Editing an antibody against a putative pterin-4-alpha-carbinolamine dehydratase

The surface this antibody covered ran across the target's strands and onto neighbouring loops and helices, mixing exposed backbone, charged side chains and hydrophobic patches. The target was a putative pterin-4-alpha-carbinolamine dehydratase from Flavobacteriia. Nothing was measured in a laboratory: every structure and outcome was computed.

Target sequence: MEKLTEVQIAEKLKALPHWTFADGYLVSTFQFNDFKECFSAMSRIAFECESHGHHPDWSNRYNRLLIKLITHDAKGVTQKDFDLAGSIEECMISKG

Starting heavy and light variable domains: VH: EVQLQQSGPELVKPGASVKVSCKASGYTSTSYIMYWVKQNHGESLEWIAYIDSDFDVSFYNQKFQGKATVTLDKSSSTAFMHLNSLTSEDSAVYYCARDELDGNFWGQGTLVTVSA VL: QAVVTQESALTTSPGETVTLTCRSSTGKIGEETNINWVQEKPDHLFSGLIGVANKRFPGVPARFSGSLTGDKAVLTITGAQTEDEAIYFCALRFGNIVVFGGGTKLTVL

The predicted pose of the binder on its target:
């Protein structure tokens, strides 16, 4: 999987307007109602990560979640990161 | 209760830079998000950037990318916003807003006037 | 970039129920969208009213409530009072991005 150029990343980010490219990562943050909802979302995301065979560098504090995506073998952002970012976005649309 | 005190008004020439400070006092949480907001001509609000105290990451409105830089000094409970290369379009009132789990607190505003 | 739209002005009377709306130009405001309502009173006095999950911040009068209906965020003031005359902004957070609405000037006569 080849590392994407910044131009390619900028073009692909048009489809993910809530994500940014910073310090070599695709980065997004999310805020939930409480810890339970944040953990539930993380659990759903974890299943997607296993399906993709690709995993985030992420951090959680109570109801807030930071997600950073990179492809370590490529030493940069690849299409795998964009595919996973899209699936993560879909996980954020949860049934009430 | 949390109070935010911003630095005083700035009158500067085009091309200059300013650094606006925002000091938090009172019973504050260590977990918060600090927002910076521009109010144009006393009417519309425009988000500039925010910085998350837990993750030490900042995010910028694309319009302000390269114009604004936001930082936190946690030891002094003070947030900063640096605006560079000022033009007359940057003349506005700038606010800091601190979002905590149990509160959303705003500073009094800092008037920046860029005059030739 | 999304545009967030609010009524420019509304007029109500003391004791009446008034609703303020907030819409995104990109379509629906989903459950993943964080919504904040902020009040600006005279002398540039800003106060947060409603935060994540439509939670009213401590000290905010119970007459203020937030909701999400279809593609709109809604602020309801049940039994408006004269001191509620203010400008009301919604702010929508979509992940890393925050967009303010244009603000609604509420007049209470």

Numbering runs sequentially along each chain rather than following an antibody scheme. Antibody residues are marked heavy or light, and all others belong to the target. The starting design served as the first running best.

Given phenylalanine in place of heavy Tyr32 and tyrosine in place of heavy Leu101, predicted binding was about the same. Either ring at heavy 32 only grazed target Arg64. Heavy Tyr101 lay against target Tyr62, as the leucine had, and added a hydrogen bond without evident benefit. Neither edit was kept.

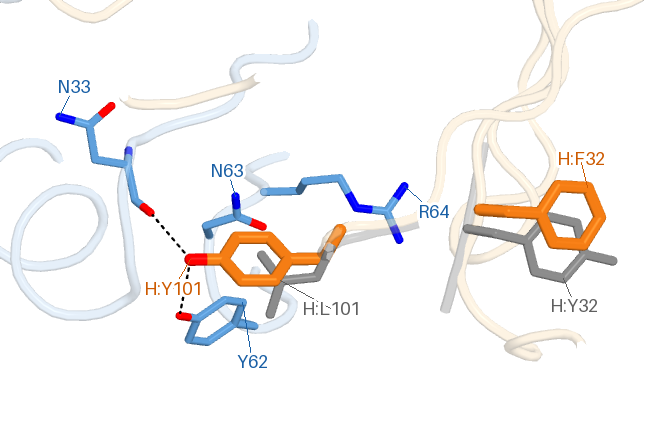
Heavy Tyr32 to phenylalanine and heavy Leu101 to tyrosine near target Tyr62 and Arg64, with old side chains gray, new ones orange and target residues blue. Dashes in these pictures mark polar contacts in a single prediction; the discussion ignores those that don't recur across predictions.

With isoleucine in place of heavy Phe55, the modelled interface became weaker. The ring, in CDR-H2, had spread over target Ser59, Arg61, Arg64, Leu65 and Leu66, whereas isoleucine reached only Leu66. A broad, flat side chain probably suited this strand surface better than a compact, branched one. The edit was dropped.

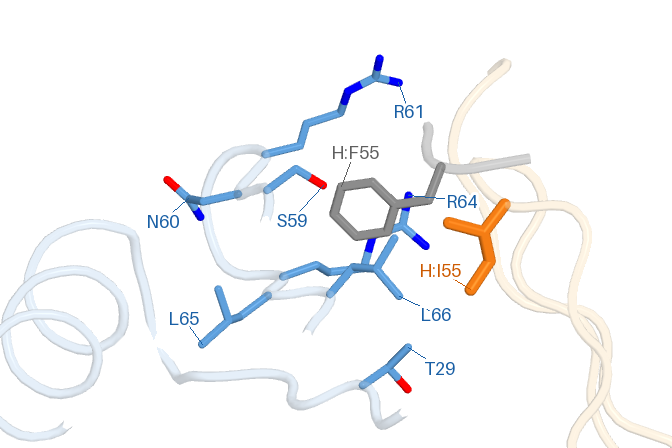
Heavy Phe55 to isoleucine, beside target Arg61, Arg64 and Leu66.

In the design with lysine in place of light Glu31 and isoleucine in place of light Asn34, the predicted interaction was strengthened. Both edits lay in CDR-L1. Light 31 went from brushing target Lys95 to brushing Glu37. Light 34 gave up a hydrogen bond to the backbone of Gln31 but extended its packing from Gln31 to Phe32. Hydrophobic contact with that ring may have helped, though neither edit was tested alone. This became the running best.

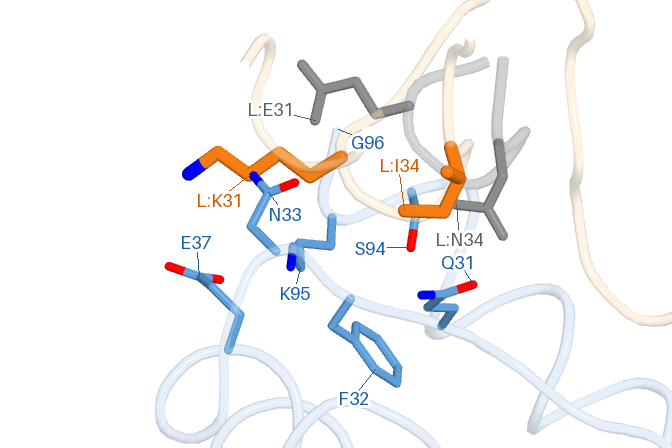
Light Glu31 to lysine and light Asn34 to isoleucine, near target Gln31, Phe32 and Glu37.

Given glutamate in place of heavy Ser31 and threonine in place of heavy Phe55, binding was expected to diminish. Heavy 31 traded a hydrogen bond to target Arg64 for a salt bridge with Arg61. Threonine kept only Leu66 of the ring's partners, and heavy Asp54 lost its salt bridge with Arg64. Removing the ring was again a likely cause, and both edits were discarded.

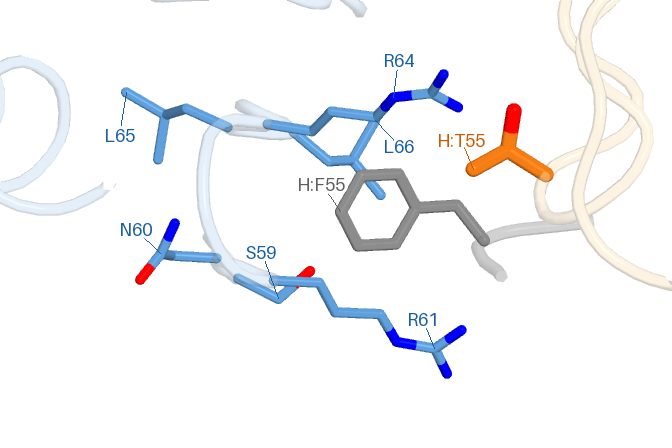
Heavy Phe55 to threonine, beside target Arg61, Arg64 and Leu66.

With leucine in place of light Asn96, the computed interface grew weaker. This CDR-L3 asparagine had rested on target His18 and hydrogen-bonded to its backbone. Leucine lay instead against Thr20, Val27 and Thr29, and the antibody shifted on the target. The polar amide may have helped hold the loop in position, so its loss could have outweighed the new packing. Asparagine stayed.

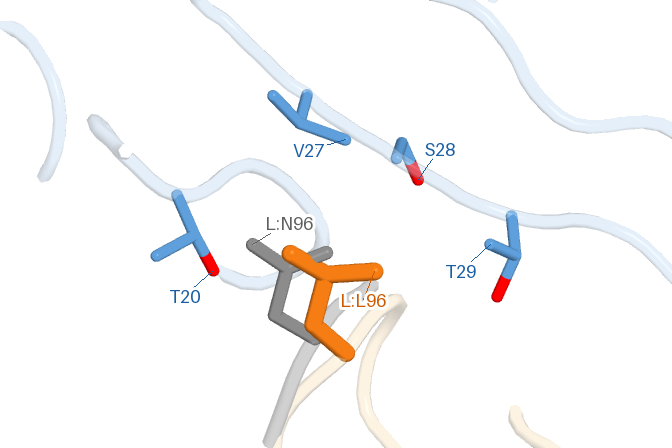
Light Asn96 to leucine near target Thr20, Val27 and Thr29, with the old antibody laid onto the new pose.

In the design with glutamine in place of heavy Asp52, the predicted interaction was weakened. Aspartate had formed a salt bridge with target Arg64, which the longer, neutral glutamine scarcely reached. That suggested the arginine favored a negative partner here. The edit was rejected.

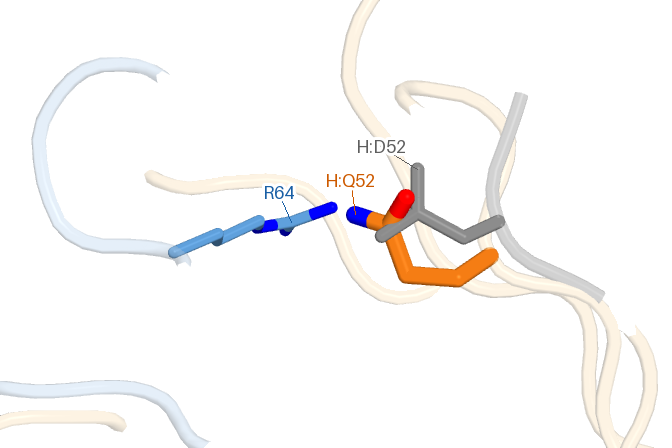
Heavy Asp52 to glutamine, beside target Arg64.

Given tyrosine in place of light Glu32, predicted binding improved. Glutamate had lain against target Phe32, Met92 and Lys95 and formed a salt bridge with Arg44. Tyrosine packed against Phe32, Ala41 and Met92 and hydrogen-bonded to Arg44. Its ring seemed to fit these hydrophobic neighbours while its hydroxyl could still serve the arginine. This design became the running best.

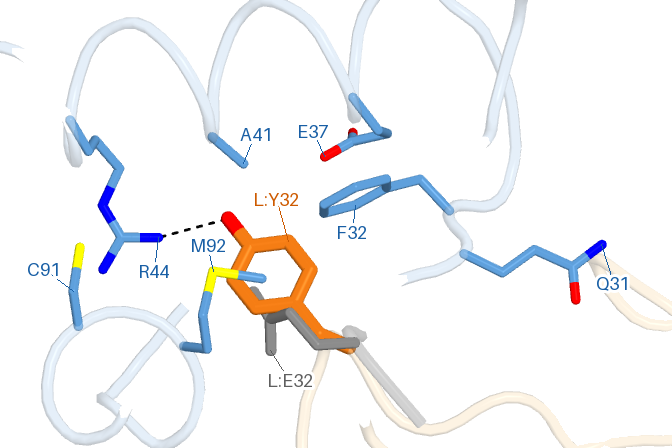
Light Glu32 to tyrosine, among target Phe32, Ala41, Arg44 and Met92.

With lysine in place of heavy Tyr32 and tryptophan in place of light Phe94, the modelled interface became weaker. Heavy 32 lost its faint contact with target Arg64. Tryptophan kept the contacts with His18 but lost those with Phe30, Met92 and Ile93, perhaps because it was too bulky to sit among them. Either edit could have been responsible, and neither was kept.

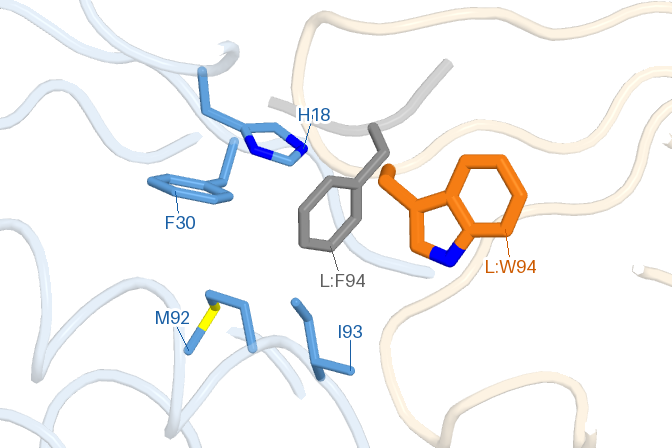
Light Phe94 to tryptophan, near target His18, Phe30, Met92 and Ile93.

In the design with methionine in place of heavy Phe55 and isoleucine in place of light Val52, the computed interaction was weakened. Methionine covered much of the ring's patch but missed target Ser59 and Leu65. Light 52 extended its reach from Asn33 to Gln31 and Phe32. The result fitted a preference for a rigid ring at heavy 55, although the light edit may have contributed. Both were dropped.

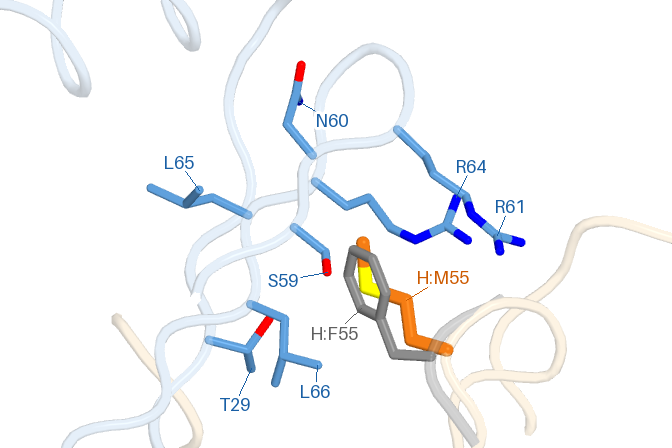
Heavy Phe55 to methionine, beside target Ser59, Arg61, Arg64 and Leu65.

Given glutamate in place of light Arg93 and valine in place of light Ile97, expected binding was essentially unaltered. Light 93 lost its hydrogen bond to target Gln31, and light 97 kept His18 but lost Pro17. Those contacts appeared dispensable, at least in this combination. The running best stood.

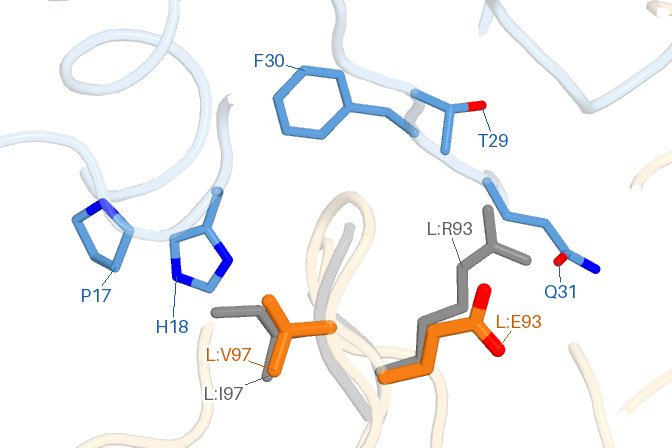
Light Arg93 to glutamate and light Ile97 to valine, near target Pro17, His18 and Gln31.

With serine in place of heavy Tyr32, the predicted interface became weaker. Both residues only skimmed target Arg64, so their direct contacts did not explain it. Elsewhere, heavy Phe59 left Thr20, and hydrogen bonds from light Ala53 to Asn33 and from light Asn96 to Thr29 disappeared. An aromatic ring may have supported the shape of CDR-H1, which would also fit the earlier phenylalanine and lysine designs. Tyrosine stayed.

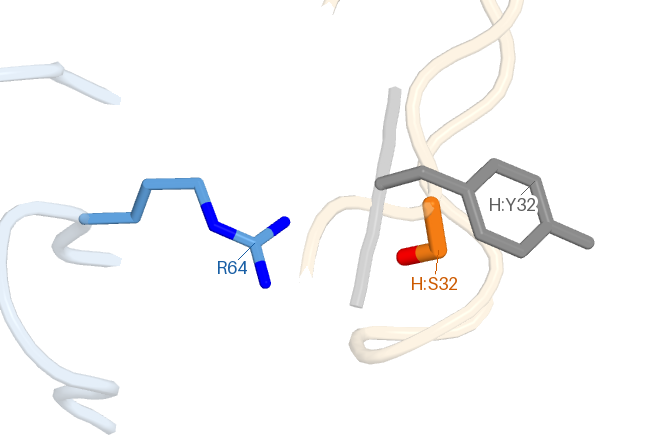
Heavy Tyr32 to serine, near target Arg64.

In the design with isoleucine in place of heavy Met34 and leucine in place of light Gly95, the modelled interaction was strengthened. Heavy 34 had no lasting contact with the target before or after. Glycine at light 95 had hardly met the surface, whereas leucine settled against His18, Phe30 and Met92. Filling that largely hydrophobic space was a plausible explanation, but an indirect effect of the heavy edit could not be excluded. Both entered the running best.

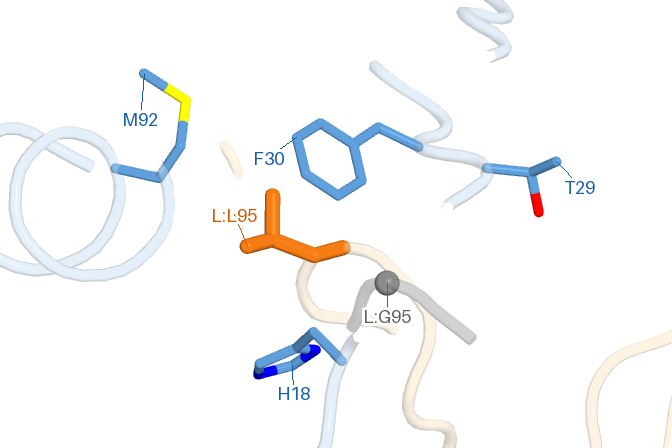
Light Gly95 to leucine, beside target His18, Phe30 and Met92.

Given leucine in place of light Tyr32, predicted binding diminished. Tyrosine had by then spanned target Phe32, Ala41, Arg44, Met92, Lys95 and Gly96. Leucine touched only Met92 and Ile93 and lost the hydrogen bond to Arg44. Hydrophobicity alone seemed insufficient without the ring's reach and polar tip. The edit was discarded.

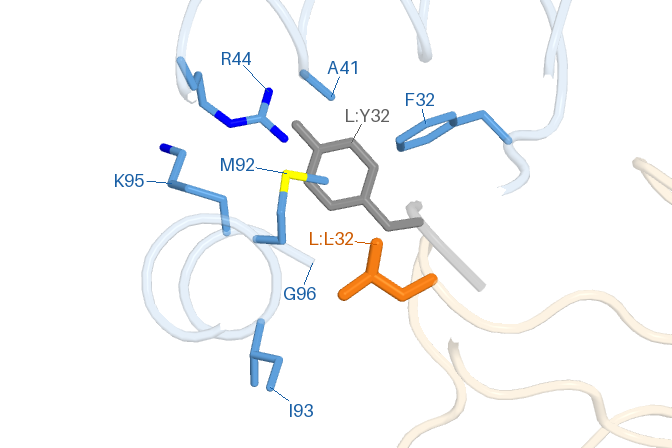
Light Tyr32 to leucine, among target Phe32, Arg44, Met92 and Ile93.

With threonine in place of light Ile34, the computed interface was neither clearly stronger nor weaker. Threonine, branched like isoleucine, retained the packing against target Gln31, Phe32 and Asn33. It gained a hydrogen bond to Gln31 while light Arg93 lost its own, possibly an even exchange. Isoleucine was retained.

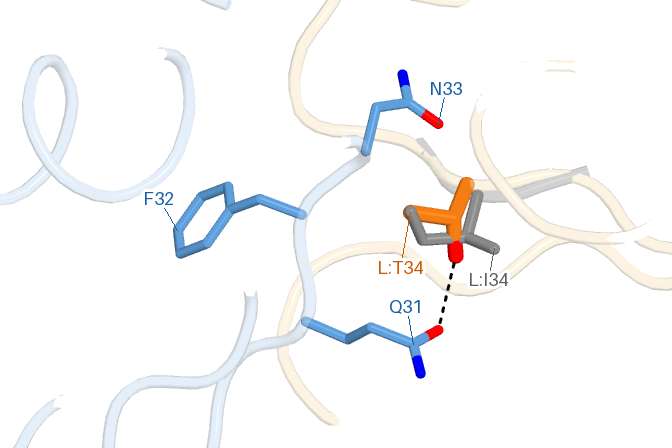
Light Ile34 to threonine, beside target Gln31, Phe32 and Asn33.

In the design with serine in place of heavy Tyr35, the predicted interaction was preserved. Tyrosine had only grazed target Gln31, and serine made no consistent contact. Despite some reshuffling elsewhere, this ring appeared to contribute little. The edit was not carried forward.

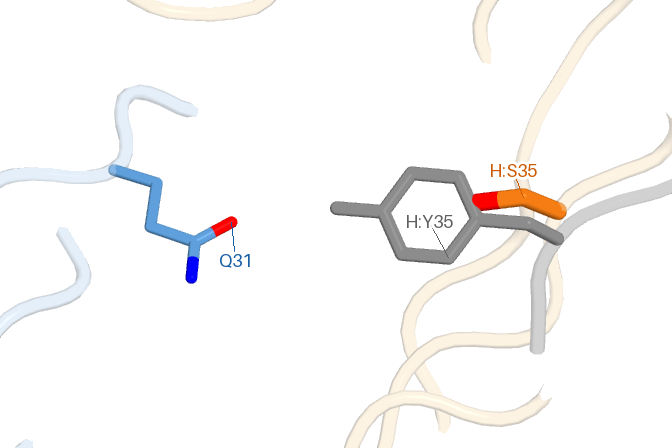
Heavy Tyr35 to serine, near target Gln31.

The best design overall carried heavy Ile34 together with light Lys31, Tyr32, Ile34 and Leu95. It was predicted to bind far better than the start, and its interface was modelled with confidence.

Final sequences: VH: EVQLQQSGPELVKPGASVKVSCKASGYTSTSYIIYWVKQNHGESLEWIAYIDSDFDVSFYNQKFQGKATVTLDKSSSTAFMHLNSLTSEDSAVYYCARDELDGNFWGQGTLVTVSA VL: QAVVTQESALTTSPGETVTLTCRSSTGKIGKYTIINWVQEKPDHLFSGLIGVANKRFPGVPARFSGSLTGDKAVLTITGAQTEDEAIYFCALRFLNIVVFGGGTKLTVL

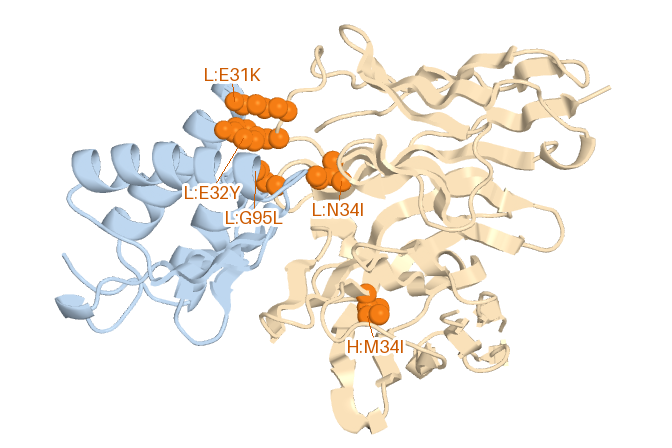
The final complex, with the target pale blue, the antibody pale orange and the side chains that differ from the start as orange spheres.

On the heavy chain, the predictions favored acidic and aromatic side chains around the target's arginines: heavy Asp52 paired with Arg64, heavy Asp54 paired with Arg61 and Arg64, and heavy Phe55 lying alongside. They argued against neutralizing heavy 52, and against removing the ring at heavy 55 or heavy 32, even though the latter made little direct contact.

On the light chain, they favored covering the hydrophobic surface around target Phe30, Phe32 and Met92. The clearest case was tyrosine at light 32, which also hydrogen-bonded to Arg44. Paired edits gave more tentative support to leucine at light 95, phenylalanine over tryptophan at light 94, and a branched residue at light 34 alongside light Lys31. Hydrophobic edits were not favored everywhere, however: leucine was one to avoid both at light 32 and at light 96, where the predictions preferred an asparagine able to hydrogen-bond to the target's backbone.